User: How can a small helical binder grip a surface where exposed aromatic rings sit among acidic and basic side chains? The target is an HTH LytTR-type domain-containing protein from Paenibacillus, and the binder has 72 residues.

Target: MEWNRTLAVTKDADGKSGLFSLSVDDILFFRIVSGRLIAHTSTDKYYLVGGEKINRFLSALNSSGCHFYRSDRGDIPDITKIRKFNKDWARAYFTDCPDAKSKFIYISRHRFNEFVELTMKHNAYIRELENQPQ

Starting binder: MEEIAEKYIEKLEKLTEKLINEHKKNPNDKKIEKRLDLAFYSYIDLVKEYEFGDFKMVIKLYKEFIKKFLAQ

Predicted structure:
Amino acid sequence: MEWNRTLAVTKDADGKSGLFSLSVDDILFFRIVSGRLIAHTSTDKYYLVGGEKINRFLSALNSSGCHFYRSDRGDIPDITKIRKFNKDWARAYFTDCPDAKSKFIYISRHRFNEFVELTMKHNAYIRELENQPQ
Amino acid sequence: MEEIAEKYIEKLEKLTEKLINEHKKNPNDKKIEKRLDLAFYSYIDLVKEYEFGDFKMVIKLYKEFIKKFLAQ
């Protein structure tokens, strides 16, 4: 039985809102705060249920066809969803025309150019695969 | 406590923005780069703790930042 591409999450840190299924296709990035792994969609954030080691969790996701790569100590974007970079603030946005409400992730300042190049190369490869004749 | 945390974040944001602009004018100045790195990563830590709702941690981290920044 294949994985259904959902994660068990709650809307609050204490789990009092109950369990919800969140599609990984809606997740723009994960953010680590005080040891908690938080999944961000375009509009909301959700707290993951469970205490799995983060590296093992990410490995499992990426082995299952996801593209979550750490950009700094605490931000783990889906690199296929990044649309715009800002070098001054070392940020990446998930929309072409970000405004004050747009979500973003941070990229390590000293690895910024490297991360941009990796993101573009990875996404160019994915687009080549999708453009192959059926 | 939330209001104090917000004021500290705003102060660090303005300082970080100033240092970003100074670094752009003098990109090879190692003193500016070191000050920018400290301010930038401290700012990120404050914002993430504020988003989590730990305002006491925001205040603690700001005070630690100021101490380190003035010692440079």
């Amino acid at each position: 039985m294949e994985w259904n591409r959902t994660l068990a999450v709650t809307k609050d840190a204490d789990g009092k809102s109950g369990l919800f299924s969140l599609s990984v296709d809606d997740i723009l990035f994960f953010r680590i705060v005080s040891g908690r792994l938080i999944a961000h969609t375009s509009t909301d954030k959700y707290y993951l249920v469970g205490g799995e080691k983060i590296n093992r969790f990410l490995s499992a996701l990426n082995s299952s066809g996801c593209h979550f790569y750490r950009s700094d100590r605490g931000d783990i974007p889906d690199i296929t969803k990044i649309r715009k970079f800002n070098k001054d603030w070392a940020r990446a946005y998930f929309t072409d025309c970000p405004d004050a409400k747009s979500k973003f992730i941070y990229i390590s300042r000293h690895r910024f150019n490297e991360f941009v190049e990796l993101t573009m190369k990875h996404n160019a490869y994915i687009r080549e695969l999708e453009n192959q004749p059926q | 406590m939330e209001e104090i945390a917000e004021k500290y974040i705003e102060k660090l944001e303005k300082l970080t923005e100033k240092l970003i602009n100074e670094h752009k004018k003098n990109p090879n100045d190692k003193k500016i780069e070191k000050r920018l790195d400290l301010a930038f990563y401290s700012y990120i830590d404050l914002v993430k703790e504020y988003e989590f709702g730990d305002f006491k941690m925001v205040i603690k981290l700001y005070k630690e930042f100021i101490k380190k920044f003035l010692a440079q």

Expert: It has to cover greasy surface while giving nearby charges a partner or access to water. The structures here are computed, so every effect on binding is a prediction, not a measurement. Each mutant is compared with the template, the best design up to that point.

User: Does D37Y in the binder leave predicted binding unchanged?

Expert: No, predicted binding drops sharply. D37, on helix 2, forms a salt bridge with target R109 and a hydrogen bond to target H110. With tyrosine, the mutant has no reliable placement on the target. Lost charge, added bulk or both could be responsible.

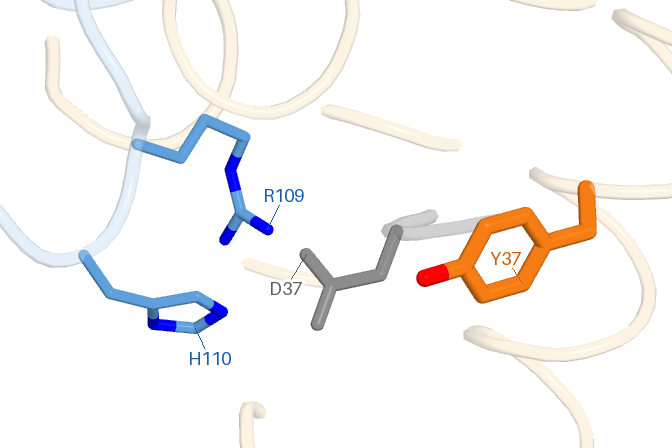
D37Y laid onto the template's pose near target R109 and H110, with the old side chain gray, the new one orange and target residues blue. Throughout, dashed lines are the polar contacts of just the one model drawn; the discussion ignores those that don't recur across predictions.

User: Is K24E expected to let the binder engage the target more strongly?

Expert: No, less strongly in the prediction. K24, on helix 1, lies against target D88 and pairs with its charge. The mutant's pose is uncertain, but glutamate would presumably turn that attraction into repulsion.

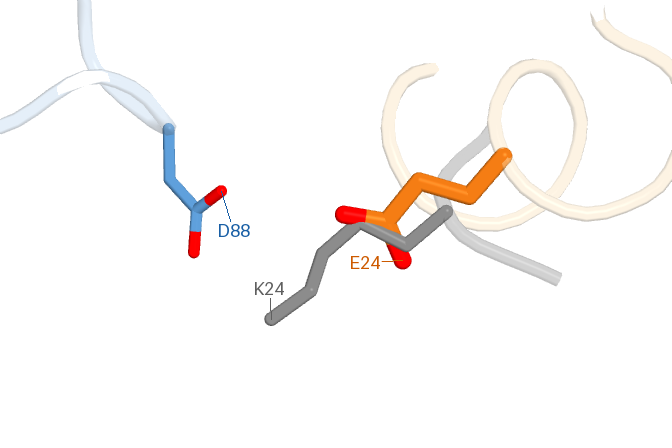
K24E near target D88.

User: Describe the change in predicted affinity from E49Y.

Expert: Predicted affinity rises greatly. E49, on helix 2, hydrogen-bonds to target S34. Tyrosine instead rests against target V33 and S34, and binder F52 gains contact with target I38. A ring probably covers this partly nonpolar patch better than a carboxylate does. The mutant becomes the template.

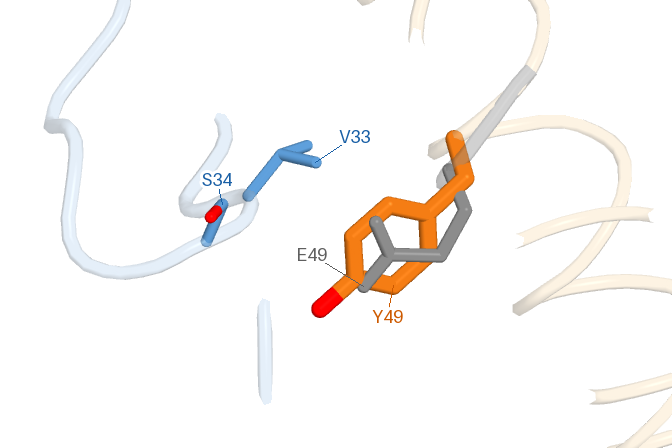
E49Y beside target V33 and S34.

User: What does F40H do to the binder's modelled affinity?

Expert: Nothing meaningful; modelled affinity holds steady. F40, on helix 2, nestles against target W89, A90 and R109. Histidine gives up A90 but keeps the others, adding hydrogen bonds to R109 and the W89 backbone. These may offset the lost nonpolar contact. The template keeps F40.

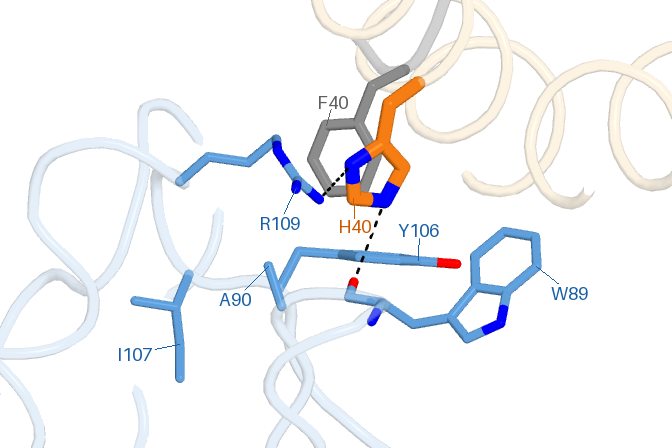
F40H among target W89, A90, Y106 and R109.

User: Which word fits the F52W mutant's predicted binding, stronger or weaker?

Expert: Weaker, by a wide predicted margin. Binder F52 sits against target V33, S34, R36, I38 and Y47. Tryptophan reaches target A13 but loses S34 and R36, and binder Y49 also slips off S34. The larger ring seems to disturb the fit of both binder residues.

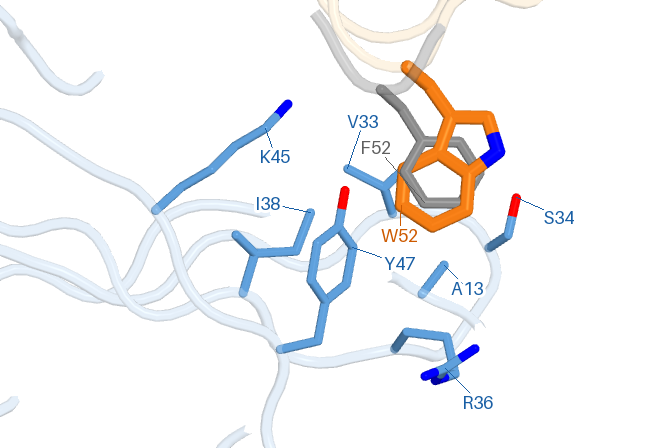
F52W among target A13, V33, S34, R36, I38 and Y47.

User: K48P: keep or toss, going by predicted binding?

Expert: Toss; predicted binding is much worse. Binder K48 forms salt bridges with target D72 and D75, despite lying against the like-charged R31. The mutant cannot be positioned with confidence. Proline removes the charge and may also kink helix 2, and this substitution cannot separate those effects.

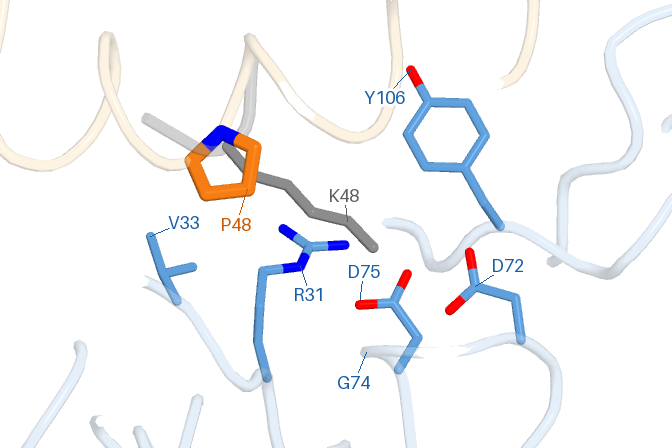
K48P laid onto the template's pose near target R31, D72 and D75.

User: Does D37N leave computed binding where it is?

Expert: No, computed binding falls steeply. Asparagine only grazes target R109, without aspartate's salt bridge or its hydrogen bond to target H110. Binder Y49 also loses target S34. Since asparagine is almost the same size as aspartate, the missing charge is the likely cause.

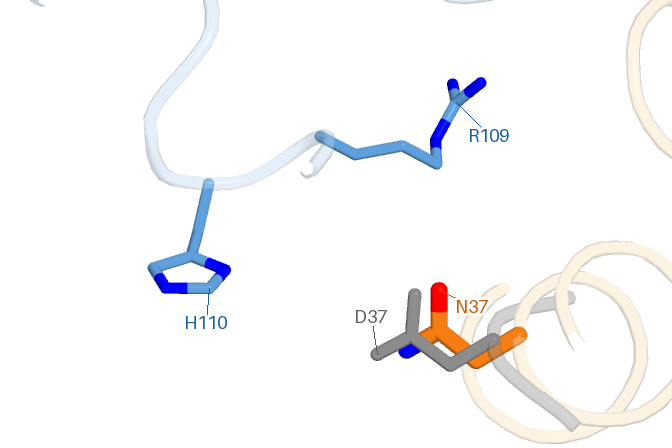
D37N beside target R109 and H110.

User: Will E33D give stronger engagement in the prediction?

Expert: Yes, stronger engagement is predicted. E33, on helix 2, only brushes target R109 and H110. Aspartate forms a salt bridge with R109 and a hydrogen bond to H110, joining binder D37 a helical turn away. The charge is the same, so the shorter chain apparently positions it better. The template now carries E33D and E49Y.

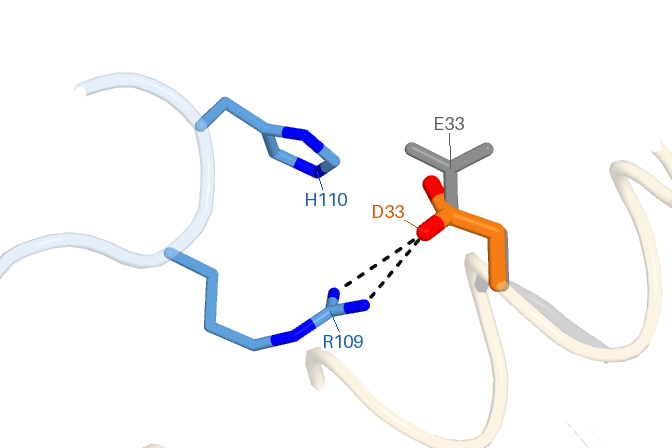
E33D beside target R109 and H110.

User: How does predicted affinity change with F40W?

Expert: Predicted affinity falls. Tryptophan keeps phenylalanine's contacts with target W89, A90 and R109, reaches Y106 and hydrogen-bonds to the W89 backbone. Binder K48 also gains target Y106, but binder D33 loses its bond to target H110. Because the smaller histidine is tolerated, bulk may be the problem, nudging the helix out of position.

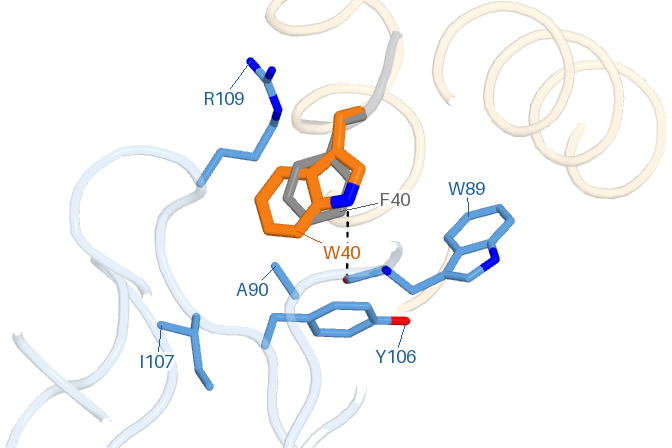
F40W among target W89, A90, Y106 and R109.

User: What does D37G do to expected affinity?

Expert: It lowers expected affinity severely. Glycine has no side chain to offer target R109 or H110, and no dependable pose emerges. It may also loosen the helix, but the large, similar-sized and tiny replacements for D37 all lack its carboxylate. Binder D33 apparently cannot make up for that.

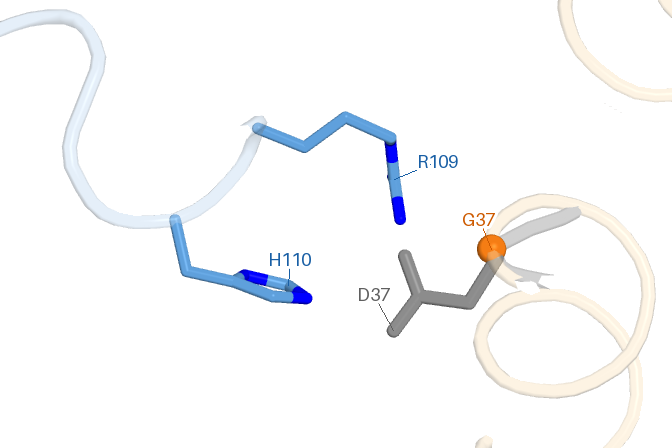
D37G laid onto the template's pose near target R109 and H110.

User: Stronger or weaker predicted binding for D45L?

Expert: Far weaker in the prediction. Neither aspartate nor leucine at this helix 2 position makes lasting contact with the target, so direct contacts don't explain it. Elsewhere, binder D33 loses its hydrogen bond to target H110, and binder Y41 loses its bond to the target R109 backbone, suggesting an indirect shift.

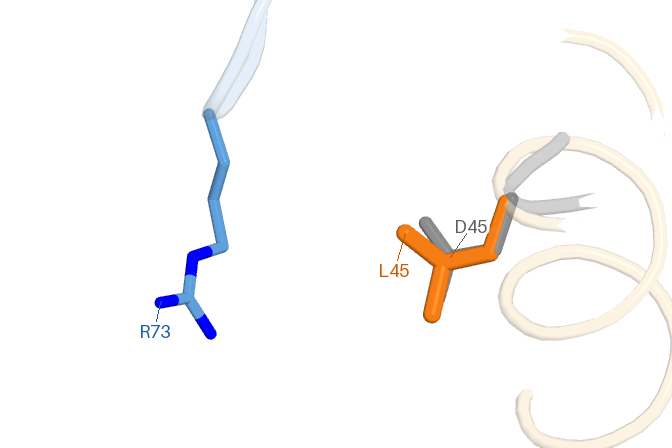
D45L with target R73.

User: Keep or toss I44K, as far as modelled binding goes?

Expert: Toss; modelled binding worsens greatly. I44, on helix 2, leans on target Y106. Lysine keeps that contact and forms a salt bridge with target D72, but comes close to the positive R73. Binder Y41 now meets R73 and loses its bond to the R109 backbone, while binder D33 loses its bond to H110. Repulsion and rearrangement probably outweigh the new ion pair.

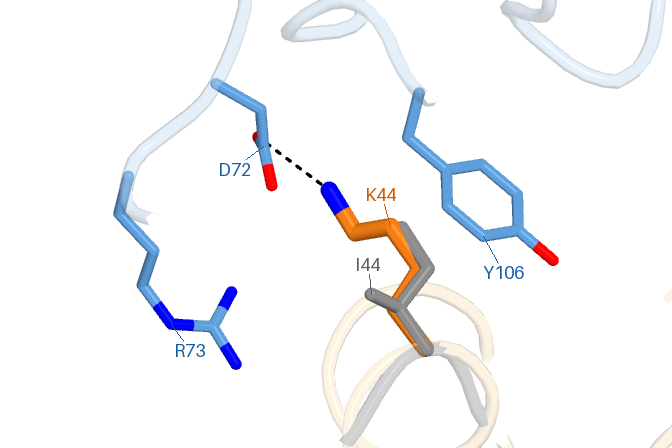
I44K near target D72, R73 and Y106.

User: Is predicted binding unchanged by Y41W?

Expert: No, predicted binding goes down. Binder Y41 hydrogen-bonds to the backbone of target R109, while tryptophan lies against target R73 instead. It lacks tyrosine's hydroxyl, and the new contact seems a poor exchange for that bond.

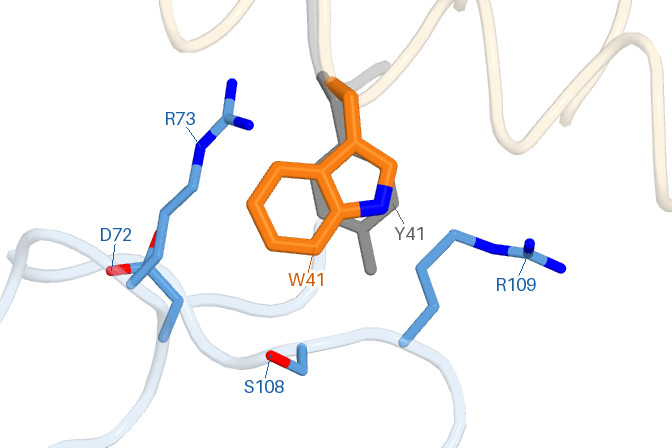
Y41W near target R73, S108 and R109.

User: Should E13V let the binder engage more strongly, according to the predictions?

Expert: No, much less strongly in the prediction. E13, on helix 1, touches target W89, and with valine the binding pose becomes doubtful. Valine is shorter and less suited to helices, either of which might matter, but this contact alone hardly explains so large a drop.

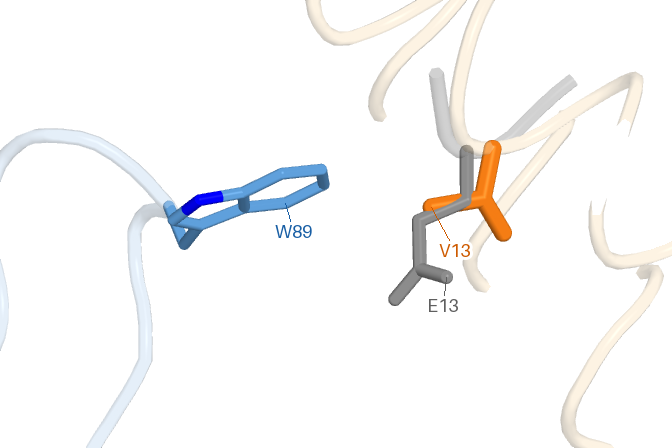
E13V laid onto the template's pose beside target W89.

User: Describe what happens to predicted affinity with E51Q.

Expert: Predicted affinity declines. Binder E51 forms a salt bridge with target R31, and its backbone hydrogen-bonds to target K45. Glutamine preserves the backbone bond but offers R31 only a neutral hydrogen bond. With the shape nearly unchanged, charge is probably the difference.

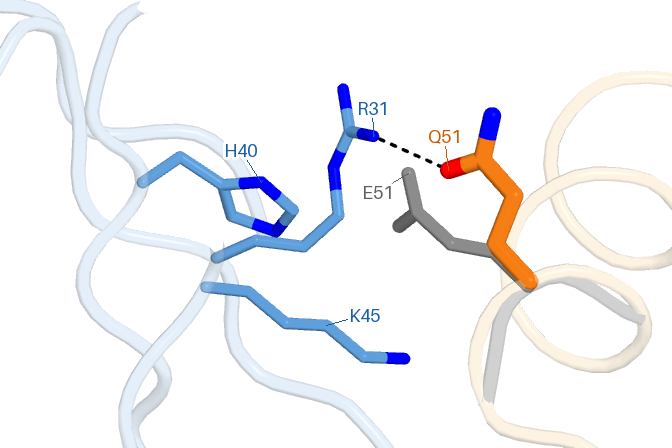
E51Q near target R31, H40 and K45.

User: What does I44T do to computed affinity?

Expert: It raises computed affinity. Threonine touches target Y106 just as isoleucine does, so the contacts don't explain the gain. A small, polar, uncharged side chain may suit the neighborhood of target D72 and R73 better than greasy isoleucine or long, positive lysine. I44T joins the template.

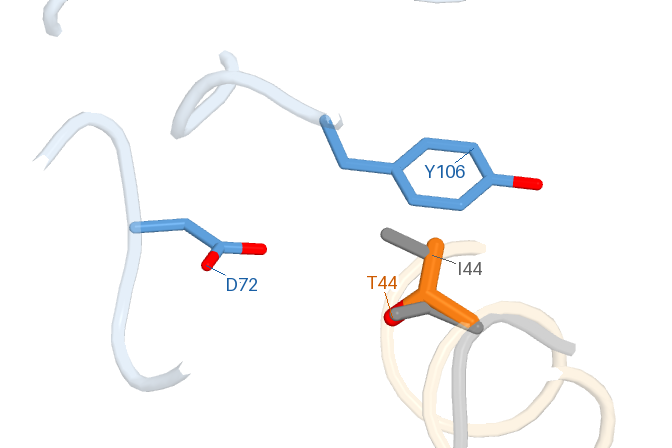
I44T near target D72 and Y106.

User: Is the E17L mutant predicted to bind more strongly or more weakly?

Expert: Neither; predicted binding is about equal. Both glutamate and leucine at this helix 1 position lie against target W89, and binder E13 also touches that ring in the mutant. Glutamate's hydrocarbon stem may already provide enough cover. The template keeps E17.

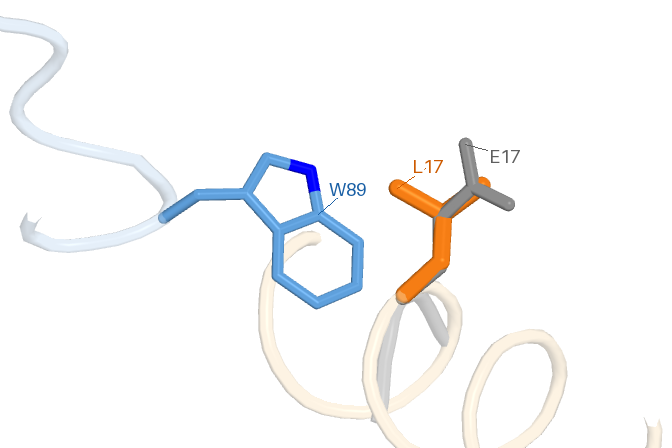
E17L beside target W89.

User: Which design comes out best overall?

Expert: The one carrying E33D, I44T and E49Y. It is predicted to bind far better than the starting binder, and its interface is modelled with confidence.

Final binder: MEEIAEKYIEKLEKLTEKLINEHKKNPNDKKIDKRLDLAFYSYTDLVKYYEFGDFKMVIKLYKEFIKKFLAQ

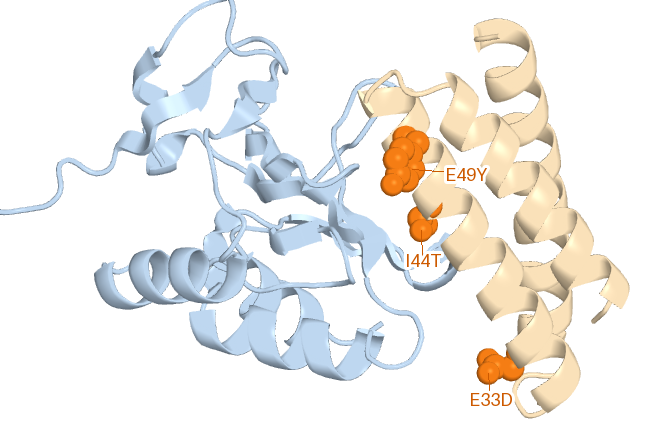
The final complex, with the target pale blue, the binder pale orange and the side chains changed by E33D, I44T and E49Y as orange spheres.

User: So what does this target want from a binder?

Expert: The predictions favor well-placed charges. Target R109 and H110 suit short acidic side chains at binder positions 33 and 37. Binder E51 pairs with target R31, K24 with target D88, and K48 with target D72 and D75.

They also favor rings of moderate size. Binder Y49 and F52 cover the patch around target V33 and S34, Y41 bonds to the target R109 backbone, and phenylalanine or histidine at binder position 40 fits between target W89 and R109. Binder T16, E17, I20 and Y43 also surround W89, though extra hydrophobicity at 17 brings no predicted gain. Beside target Y106, small, neutral threonine is preferred at binder position 44.

On the binder, the predictions argue against removing the charge at 37 or 51, reversing it at 24, and placing tryptophan at 40, 41 or 52, lysine at 44 or proline at 48. They also favor keeping E13 and D45, whose importance is not evident from their contacts.